# Designing an antibody Fv against a CHC2-type zinc finger protein

The target is a zinc finger CHC2-type domain-containing protein from Thermodesulfobacteriota.

Target sequence: MKKFPSNELFELRNAIPVEILIQNILRVPCKTSEGVFRFLCPVCNEFQTGINPNVNLVRCFRCERNFNAIDLVMENQGCGFKESVVFLKQLLGNMQ

Starting design, numbered sequentially along each chain: VH: QVQLVESGGGVVQPGRSLRLSCAASGFTFSDYAMHWVRQAPGKGLEWVALIWFDGSRKYYADSVKGRFTISRDNSKNTVYLQVNTLRAEDTALYYCARDLSPVSGGTIFNLGYWGQGTLVTVSS VL: QSVLTQPPSVSAAPGQMVTISCSGSSSNFVLNLLSWYQHLPGTAPKLLIYDANKRPSGIPDRFSGSKSGTSVTLGITGLQTGDEADYYCGTLRVRNVRLVFGGGTKLTVL

This is the structural model for those sequences.
Amino acid sequence: MKKFPSNELFELRNAIPVEILIQNILRVPCKTSEGVFRFLCPVCNEFQTGINPNVNLVRCFRCERNFNAIDLVMENQGCGFKESVVFLKQLLGNMQ
Amino acid sequence: QVQLVESGGGVVQPGRSLRLSCAASGFTFSDYAMHWVRQAPGKGLEWVALIWFDGSRKYYADSVKGRFTISRDNSKNTVYLQVNTLRAEDTALYYCARDLSPVSGGTIFNLGYWGQGTLVTVSS
Amino acid sequence: QSVLTQPPSVSAAPGQMVTISCSGSSSNFVLNLLSWYQHLPGTAPKLLIYDANKRPSGIPDRFSGSKSGTSVTLGITGLQTGDEADYYCGTLRVRNVRLVFGGGTKLTVL
């Protein structure tokens, strides 16, 4: 199995704000509740979620789990790590 | 009906500052991302900045990053653009624009509604 | 550095059709989110197409969008003299997130 460079993985996790990935790319159900952005957790299907823009992560408070962009693609698409990396590389134009 | 009214433009010397304002009405302002877009004389459209519905995210074009600051006051239904260290190339008509959909509607880069613009002229 | 490229001008007679292409110089552009804007002289720009091929309410179906490979195309059928305007594509650029417009296309209806 070919190992991905760590700087490439860092870029894939951070090149797209997770709220843009969720709303516009993955089309995950979203809402605003009392001024807070919520999305449907891809694991437990609850809106008990939030975004931390400083580190480009999301959190499901019910699952008690953080998700980066790679995790979100894996859970949303039902795919493995390699497939999620390919998805993000295609989105960023690294593969046609 | 959606209305966006820009103000604060004028004639200024290079190196000076202005504060542009955009007063919004006819929609729930705090549900929407807001943008500034400019057009220099004889040139095309240039996106300048975006602020998210709650102000937690701000994005800038490379040409203005570090000099311009976007902000909003949801209690006054107003978005601002502080334009500092003005250069001749900043001369433009500055439009305020709203996204087509609220943030919950899934898109934040489709500029569905525009004001008529406020002119900034930078000259000696 | 990254630009969206449009032809500088296109022209056709009333009743004809035209297409206007938009392509990215970099694969960093998200073409599935590309929008088209009409800019009539003396007015604010108007959104015609979003998400590459969707029409906002009030836009007639003679305006259409399509995406093929690395290019997105605005199609206008049944040209009217009132369609004479500048047309801009715009989309999300990833890596330092921003909206980028193309250079614009002047449509002349002769």
């Amino acid at each position: 199995m070919k190992k991905f460079p760590s700087n490439e993985l860092f870029e894939l996790r951070n090149a797209i704000p997770v709220e843009i990935l969720i709303q516009n790319i993955l089309r995950v159900p979203c809402k605003t509740s009392e001024g807070v952005f919520r999305f449907l957790c891809p694991v437990c299907n609850e809106f008990q979620t939030g975004i931390n823009p400083n580190v480009n992560l999301v959190r499901c408070f019910r699952c008690e789990r953080n998700f980066n962009a790679i995790d979100l693609v894996m859970e949303n698409q039902g795919c493995g790590f390699k497939e999620s990396v390919v998805f993000l590389k295609q989105l960023l134009g690294n593969m046609q | 009906q959606v209305q966006l009214v820009e103000s604060g433009g004028g004639v200024v010397q290079p190196g000076r500052s202005l504060r542009l304002s955009c007063a919004a009405s006819g929609f729930t302002f705090s549900d929407y991302a807001m943008h500034w877009v400019r057009q220099a004389p004889g040139k095309g459209l240039e996106w300048v900045a975006l602020i998210w519905f709650d102000g937690s995210r701000k994005y800038y074009a490379d040409s203005v990053k570090g000099r311009f600051t976007i902000s909003r006051d949801n209690s006054k239904n107003t978005v601002y653009l502080q334009v500092n260290t003005l250069r001749a190339e900043d001369t433009a008509l500055y439009y305020c624009a709203r996204d087509l959909s609220p943030v919950s509607g899934g898109t934040i880069f489709n500029l569905g509604y525009w004001g008529q613009g406020t002119l900034v002229t930078v000259s000696s | 550095q990254s630009v969206l490229t449009q032809p500088p001008s296109v022209s056709a007679a009333p009743g004809q059709m035209v297409t206007i292409s938009c392509s990215g110089s970099s694969s960093n552009f998200v073409l599935n989110l590309l929008s088209w804007y009409q800019h009539l002289p003396g007015t604010a720009p108007k959104l015609l197409i979003y998400d590459a091929n969707k029409r906002p309410s009030g836009i007639p179906d003679r305006f259409s969008g399509s995406k093929s490979g690395t290019s997105v195309t605005l199609g206008i059928t049944g040209l009217q003299t009132g369609d004479e305007a500048d047309y801009y594509c715009g989309t999300l650029r990833v890596r330092n997130v921003r909206l980028v417009f193309g250079g614009g296309t002047k449509l002349t209806v002769l």

Every structure and every gain, loss or neutral effect described here is computed rather than measured.

## Round 1: heavy-chain 52 and 103

The heavy chain receives W to S at position 52 (CDR-H2) and V to G at position 103 (CDR-H3). Together they are predicted to stabilize the complex, and this design becomes the parent.

W52 lay against target E19 and F37, and V103 against F37. Now S52 has no lasting contact and G103 only grazes target T32. Heavy-chain D31, however, gains contact with T32 and hydrogen bonds to the backbone of target E34 and G35. Removing bulk may let it reach this loop, though the round cannot separate the replacements.

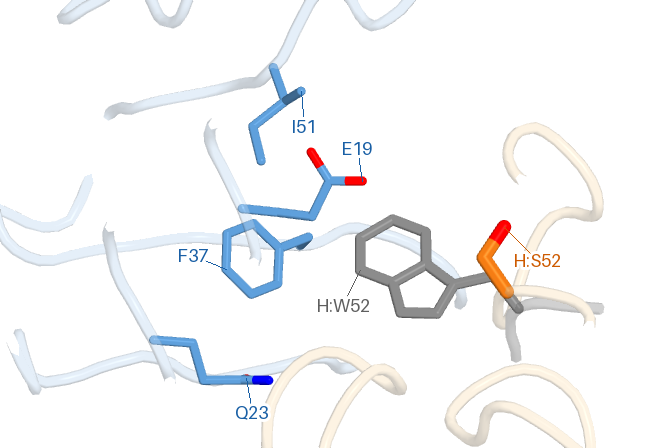
Heavy-chain W to S at position 52 near target E19, Q23, F37 and I51, with the old side chain gray, the new one orange and target residues blue. In every panel, a dashed line is a polar contact in that particular model; the description keeps to bonds found in a majority of the models.

## Round 2: heavy-chain 30 and 105

With heavy-chain S to K at position 30 (CDR-H1) and G to S at position 105 (CDR-H3), the design is much less likely to bind, by the model. The parent stays.

S30 brushed target G35, whereas K30 finds no stable partner. The backbone hydrogen bond from G105 to target Q23 disappears, the binder shifts, and heavy-chain D31 loses its hold on target T32, E34 and G35. Either replacement could be responsible.

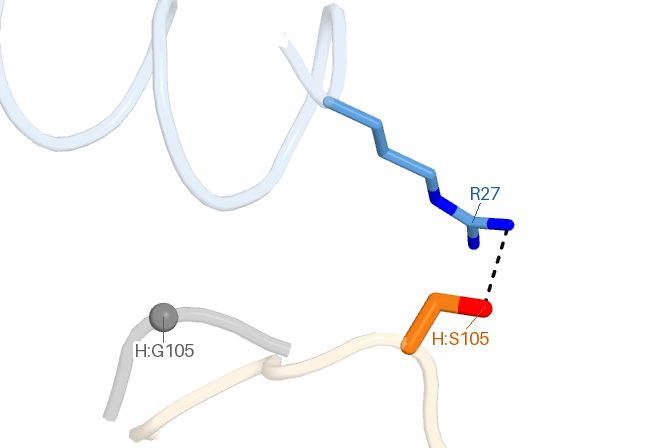
Heavy-chain G to S at position 105 near target R27, with the old binder overlaid on the new pose.

## Round 3: heavy-chain 107

Heavy-chain T to N at position 107, in CDR-H3, is predicted to destabilize the complex and is dropped.

T107 hydrogen bonds to Q23 on a target helix, while N107 merely skims neighboring N24. Light-chain V30 and V97 also lose contact with target I25 and I20, respectively. Both side chains are polar, so threonine's shorter reach and branched shape probably matter.

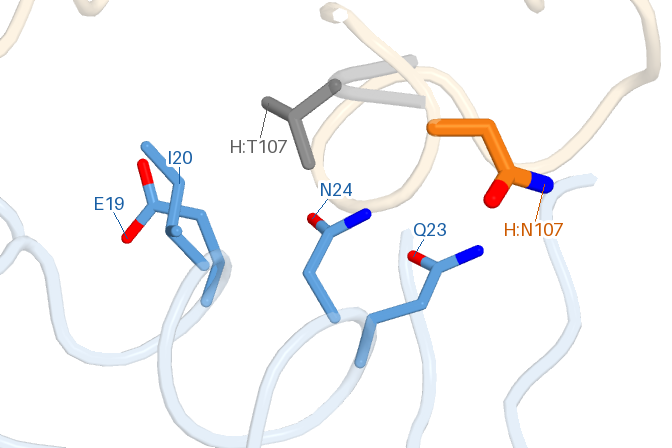
Heavy-chain T to N at position 107, with target E19, I20, Q23 and N24.

## Round 4: heavy-chain 107

Heavy-chain T to R at position 107 leaves the design less likely to bind, by the model, so the parent keeps threonine.

The hydrogen bond to target Q23 is again lost, and arginine brings a positive charge near target R27. Repulsion may contribute, but the missing bond is what the two variants share.

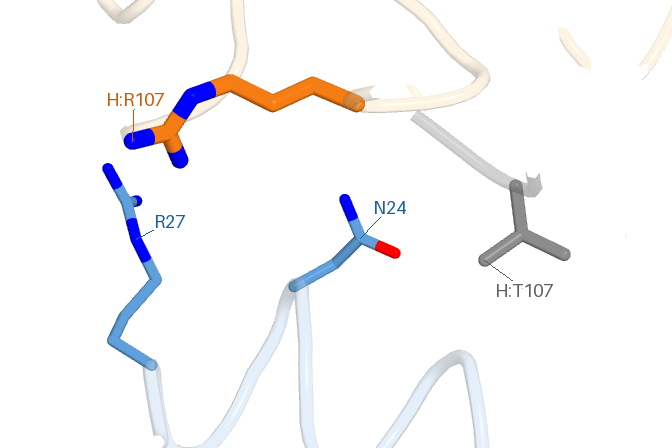
Heavy-chain T to R at position 107 near target N24 and R27, with the old binder overlaid on the new pose.

## Round 5: heavy-chain 53 and light-chain 30

Heavy-chain F to T at position 53 (CDR-H2) comes with light-chain V to K at position 30 (CDR-L1). Predicted stability is about the same, and neither is kept.

The F53 ring covered target T32, G35 and F37, whereas T53 hydrogen bonds to the G35 backbone. Light-chain position 30 lets go of target I25, but light-chain L31 gains a backbone hydrogen bond to target R27, and light-chain L92 meets target N24. These gains may offset the lost packing.

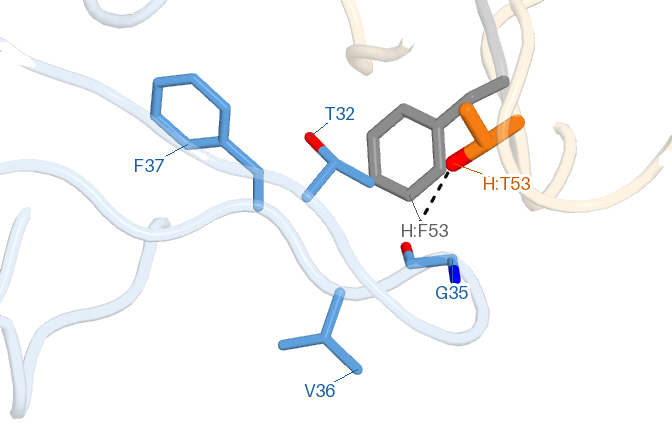
Heavy-chain F to T at position 53, with target T32, G35, V36 and F37.

## Round 6: light-chain 33

Light-chain L to N at position 33, in CDR-L1, makes the design more likely to bind, by the model. It becomes the new parent.

Leucine simply rested against target N24. Asparagine keeps that contact and hydrogen bonds to both the side chain and backbone of N24, while light-chain L92 also settles against it. An amide can donate and accept hydrogen bonds, which likely suits this polar spot on the helix.

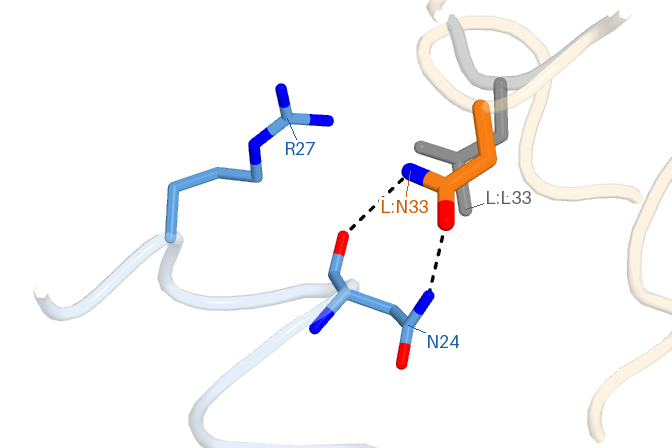
Light-chain L to N at position 33, with target N24 and R27.

## Round 7: heavy-chain 52 and light-chain 99

Combining heavy-chain S to W at position 52 with light-chain L to Y at position 99 (CDR-L3) has little predicted effect on stability. The parent is unchanged.

Tryptophan returns to target E19 and F37, and heavy-chain Y59 hydrogen bonds to E19, but heavy-chain S56 leaves target P53. Neither residue at light-chain position 99 engages the target consistently. Extra contact does not guarantee a predicted gain.

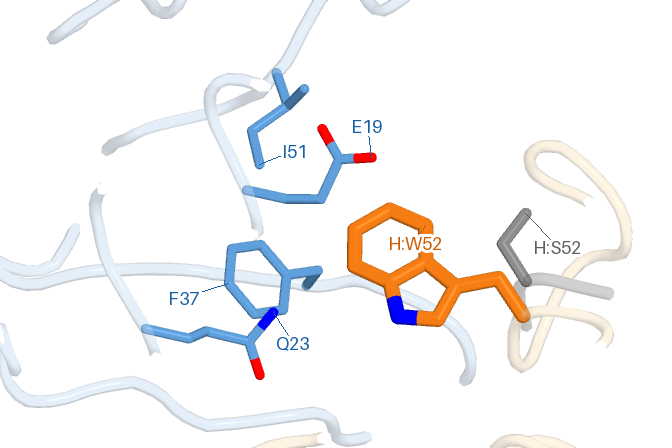
Heavy-chain S to W at position 52, with target E19, Q23, F37 and I51.

## Round 8: heavy-chain 103

Restoring valine, with heavy-chain G to V at position 103, is predicted to destabilize the complex. Glycine stays.

Both residues only skim target Q23, C30 and K31. With valine, heavy-chain D31 loses target T32, and heavy-chain S56 and R57 lose contacts with target P53. The branched side chain may hinder seating of the neighboring loops, which suggests that glycine contributed to the gain in round 1.

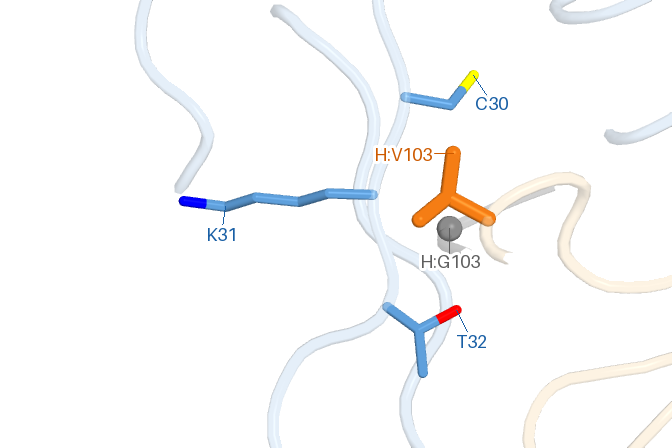
Heavy-chain G to V at position 103, with target C30, K31 and T32.

## Round 9: heavy-chain 103 and light-chain 29

Heavy-chain G to V at position 103 now accompanies light-chain F to D at position 29 (CDR-L1). By the model, this design is less likely to bind, and it is set aside.

V103 reaches target F37, and light-chain D29 meets target I25, where F29 had no regular partner. Yet heavy-chain D31 and S56 again lose target T32 and P53. Valine alone may be enough to explain the decline.

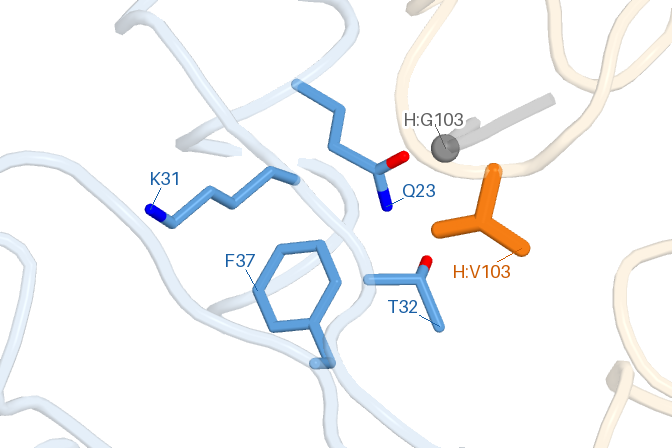
Heavy-chain G to V at position 103, with target Q23, K31, T32 and F37.

## Round 10: heavy-chain 52

On its own, heavy-chain S to W at position 52 leaves the design about as likely to bind, by the model. The parent retains serine.

Where serine had no lasting contact, tryptophan lies against target E19 and Q23. Heavy-chain P102 gains target T32, while heavy-chain F109 loses target I20. Position 52 seems to accept either size, pointing further to G103 as the useful replacement in round 1.

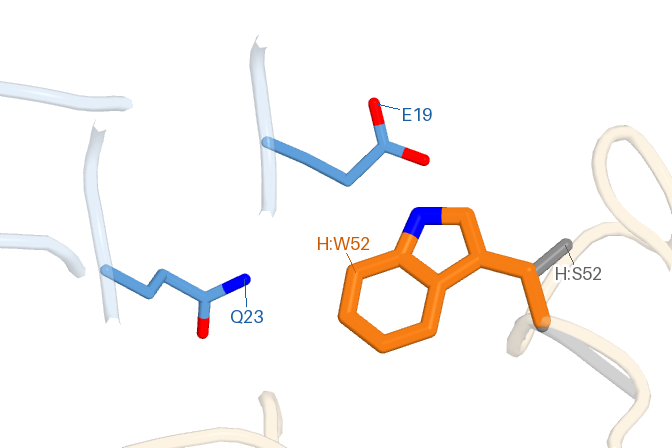
Heavy-chain S to W at position 52, with target E19 and Q23.

## Round 11: heavy-chain 104 and 105

In CDR-H3, heavy-chain S to G at position 104 joins G to Y at position 105. The pair is predicted to stabilize the complex, and both pass into the new parent.

The old residues only grazed target Q23. Y105 now lies against target E19 and F37, while G104 brushes target T32. Heavy-chain T107 gains hydrogen bonds to target N24, and light-chain L92 reaches target I20 as heavy-chain F109 leaves it. Glycine's flexibility may help position the aromatic ring, but neither replacement is tested alone.

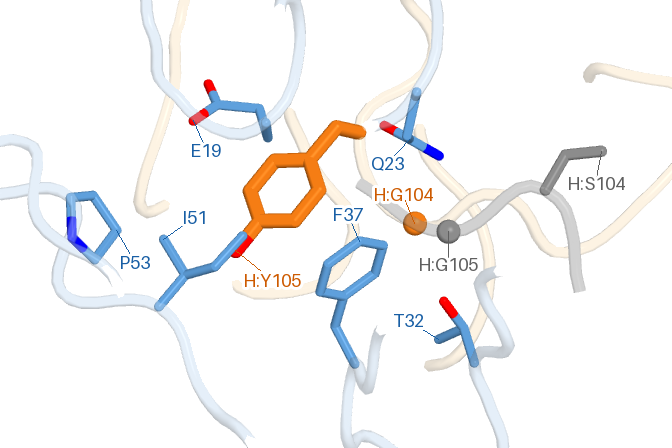
Heavy-chain S to G at position 104 and G to Y at position 105 near target E19, Q23, T32, F37, I51 and P53, with the old binder overlaid on the new pose.

## Round 12: heavy-chain 31 and 108

Heavy-chain D to W at position 31 (CDR-H1) and I to V at position 108 (CDR-H3) are predicted to destabilize the complex greatly. Neither is carried forward.

W31 still touches target T32, but gives up S33 and the hydrogen bonds to the E34 and G35 backbone. A carboxylate can accept bonds from backbone NH groups, which tryptophan's ring cannot. Meanwhile, the shorter V108 hardly reaches target Q23, where I108 rested. Both losses may count.

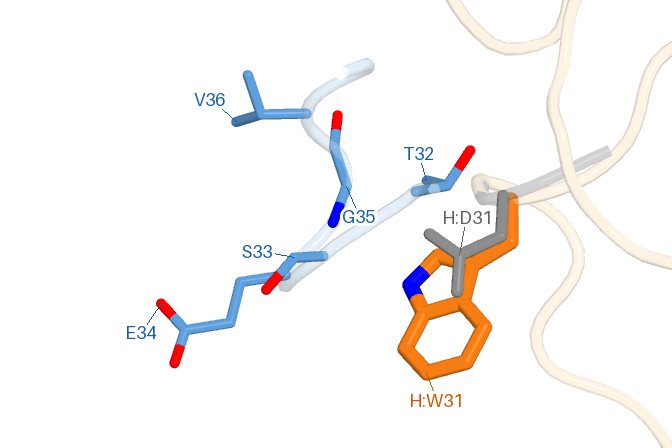
Heavy-chain D to W at position 31, with target T32, S33, E34, G35 and V36.

## Round 13: heavy-chain 53 and light-chain 95

Heavy-chain F to S at position 53 and light-chain R to K at position 95 (CDR-L3) yield a design less likely to bind, by the model. The parent stands.

S53 abandons target T32, G35, V36 and F37, and heavy-chain D31 loses its hydrogen bonds to that loop. Light-chain K95 keeps the positive charge but not arginine's hydrogen bonds to target N94 and the target L92 backbone, perhaps because it lacks the broad guanidinium group. Contacts gained elsewhere apparently do not compensate, and the two effects cannot be separated.

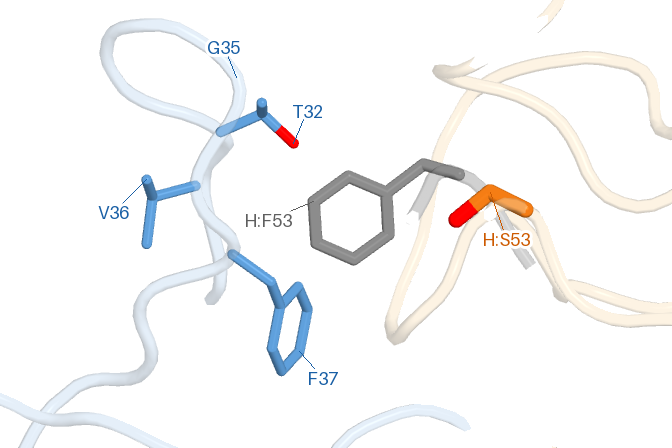
Heavy-chain F to S at position 53, with target T32, G35, V36 and F37.

## Round 14: heavy-chain 104

A large destabilization of the complex is predicted for heavy-chain G to D at position 104, so glycine remains.

G104 only brushed target T32, and D104 has no persistent contact. The losses lie nearby: heavy-chain G103 and T107 lose hydrogen bonds to target Q23 and N24, respectively, and light-chain L92 leaves target I20. Glycine probably permits a loop shape that aspartate disturbs.

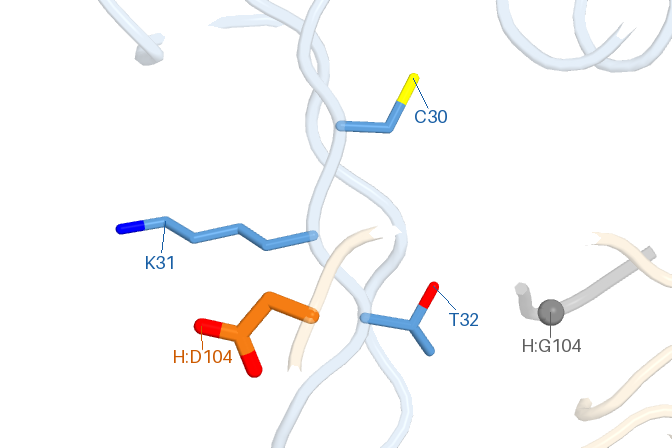
Heavy-chain G to D at position 104 near target C30, K31 and T32, with the old binder overlaid on the new pose.

## Round 15: heavy-chain 104 and light-chain 33

Heavy-chain G to H at position 104, with light-chain N to R at position 33, makes the design far less likely to bind, by the model. The parent is retained.

H104, like glycine, just skims target T32. Light-chain R33 trades the hydrogen bond to target N24 for one to the target Q23 backbone, and places positive charge near target R27. Repulsion, a disturbed CDR-H3 or both could explain the drop.

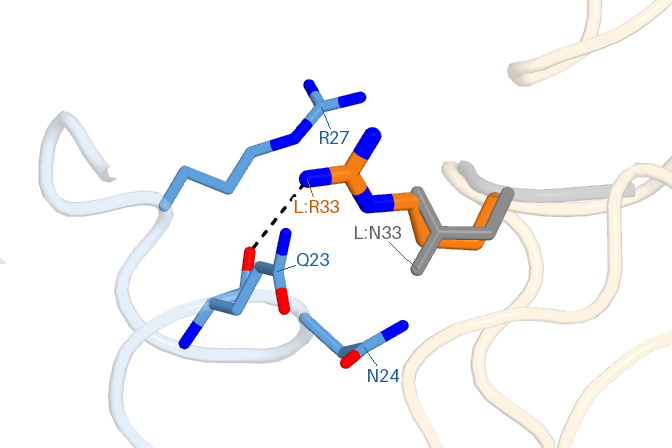
Light-chain N to R at position 33, with target Q23, N24 and R27.

## Round 16: heavy-chain 57 and 103

Heavy-chain R to Y at position 57 (CDR-H2) and G to S at position 103 are predicted to destabilize the complex severely. Neither is adopted.

The model cannot place this binder reliably, so its contacts are unknown. In the parent, R57 forms a salt bridge with target E19 and hydrogen bonds to target N56 and the P53 backbone, while the G103 backbone bonds to target Q23. Tyrosine cannot supply that salt bridge, and serine may restrict the loop, but either could dominate.

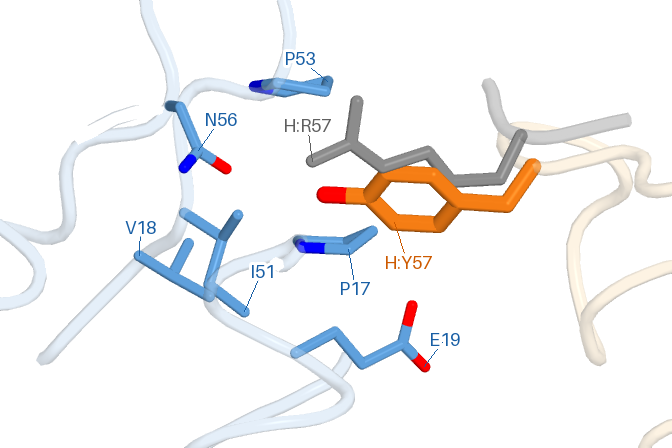
Heavy-chain R to Y at position 57, with target P17, V18, E19, I51, P53 and N56.

## The resulting design

The best design comes from round 11. It carries heavy-chain S52, G103, G104 and Y105, plus light-chain N33. By the model, it is far more likely to bind than the starting design, and its interface is predicted with confidence.

Final sequences: VH: QVQLVESGGGVVQPGRSLRLSCAASGFTFSDYAMHWVRQAPGKGLEWVALISFDGSRKYYADSVKGRFTISRDNSKNTVYLQVNTLRAEDTALYYCARDLSPGGYGTIFNLGYWGQGTLVTVSS VL: QSVLTQPPSVSAAPGQMVTISCSGSSSNFVLNNLSWYQHLPGTAPKLLIYDANKRPSGIPDRFSGSKSGTSVTLGITGLQTGDEADYYCGTLRVRNVRLVFGGGTKLTVL

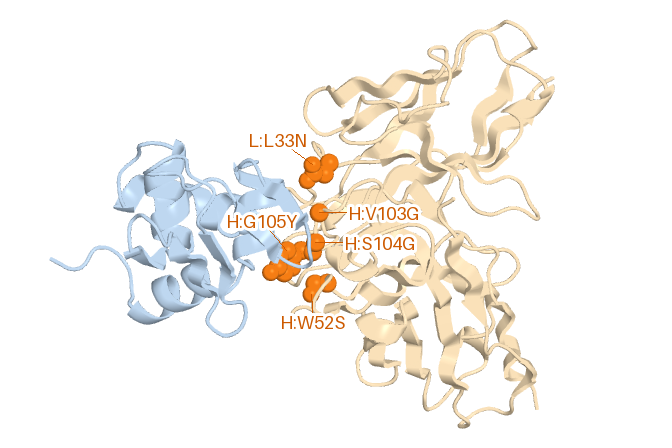
The whole final complex, with the target pale blue, the binder pale orange and side chains that differ from the start as orange spheres.

## What this target wants from a binder

Along the target helix bearing E19, I20, Q23 and N24, the predictions favor compact hydrogen-bonding side chains, namely heavy-chain T107 and light-chain N33. Heavy-chain I108 and light-chain L92 and V97 supply nonpolar packing beside them.

The favored design also offers target E19 a positive partner in heavy-chain R57, and the target's E34–G35 backbone an acceptor in heavy-chain D31. Aromatic heavy-chain F53 and Y105 cover target F37, and light-chain R95 hydrogen bonds near the target's C-terminus. These were changed only in pairs, so their individual importance is less certain.

The predictions favor glycine at heavy-chain positions 103 and 104, probably for loop shape, while heavy-chain position 52 tolerates serine or tryptophan. They argue against valine at 103, aspartate at 104, and new arginines near target R27, which already pairs with light-chain D51.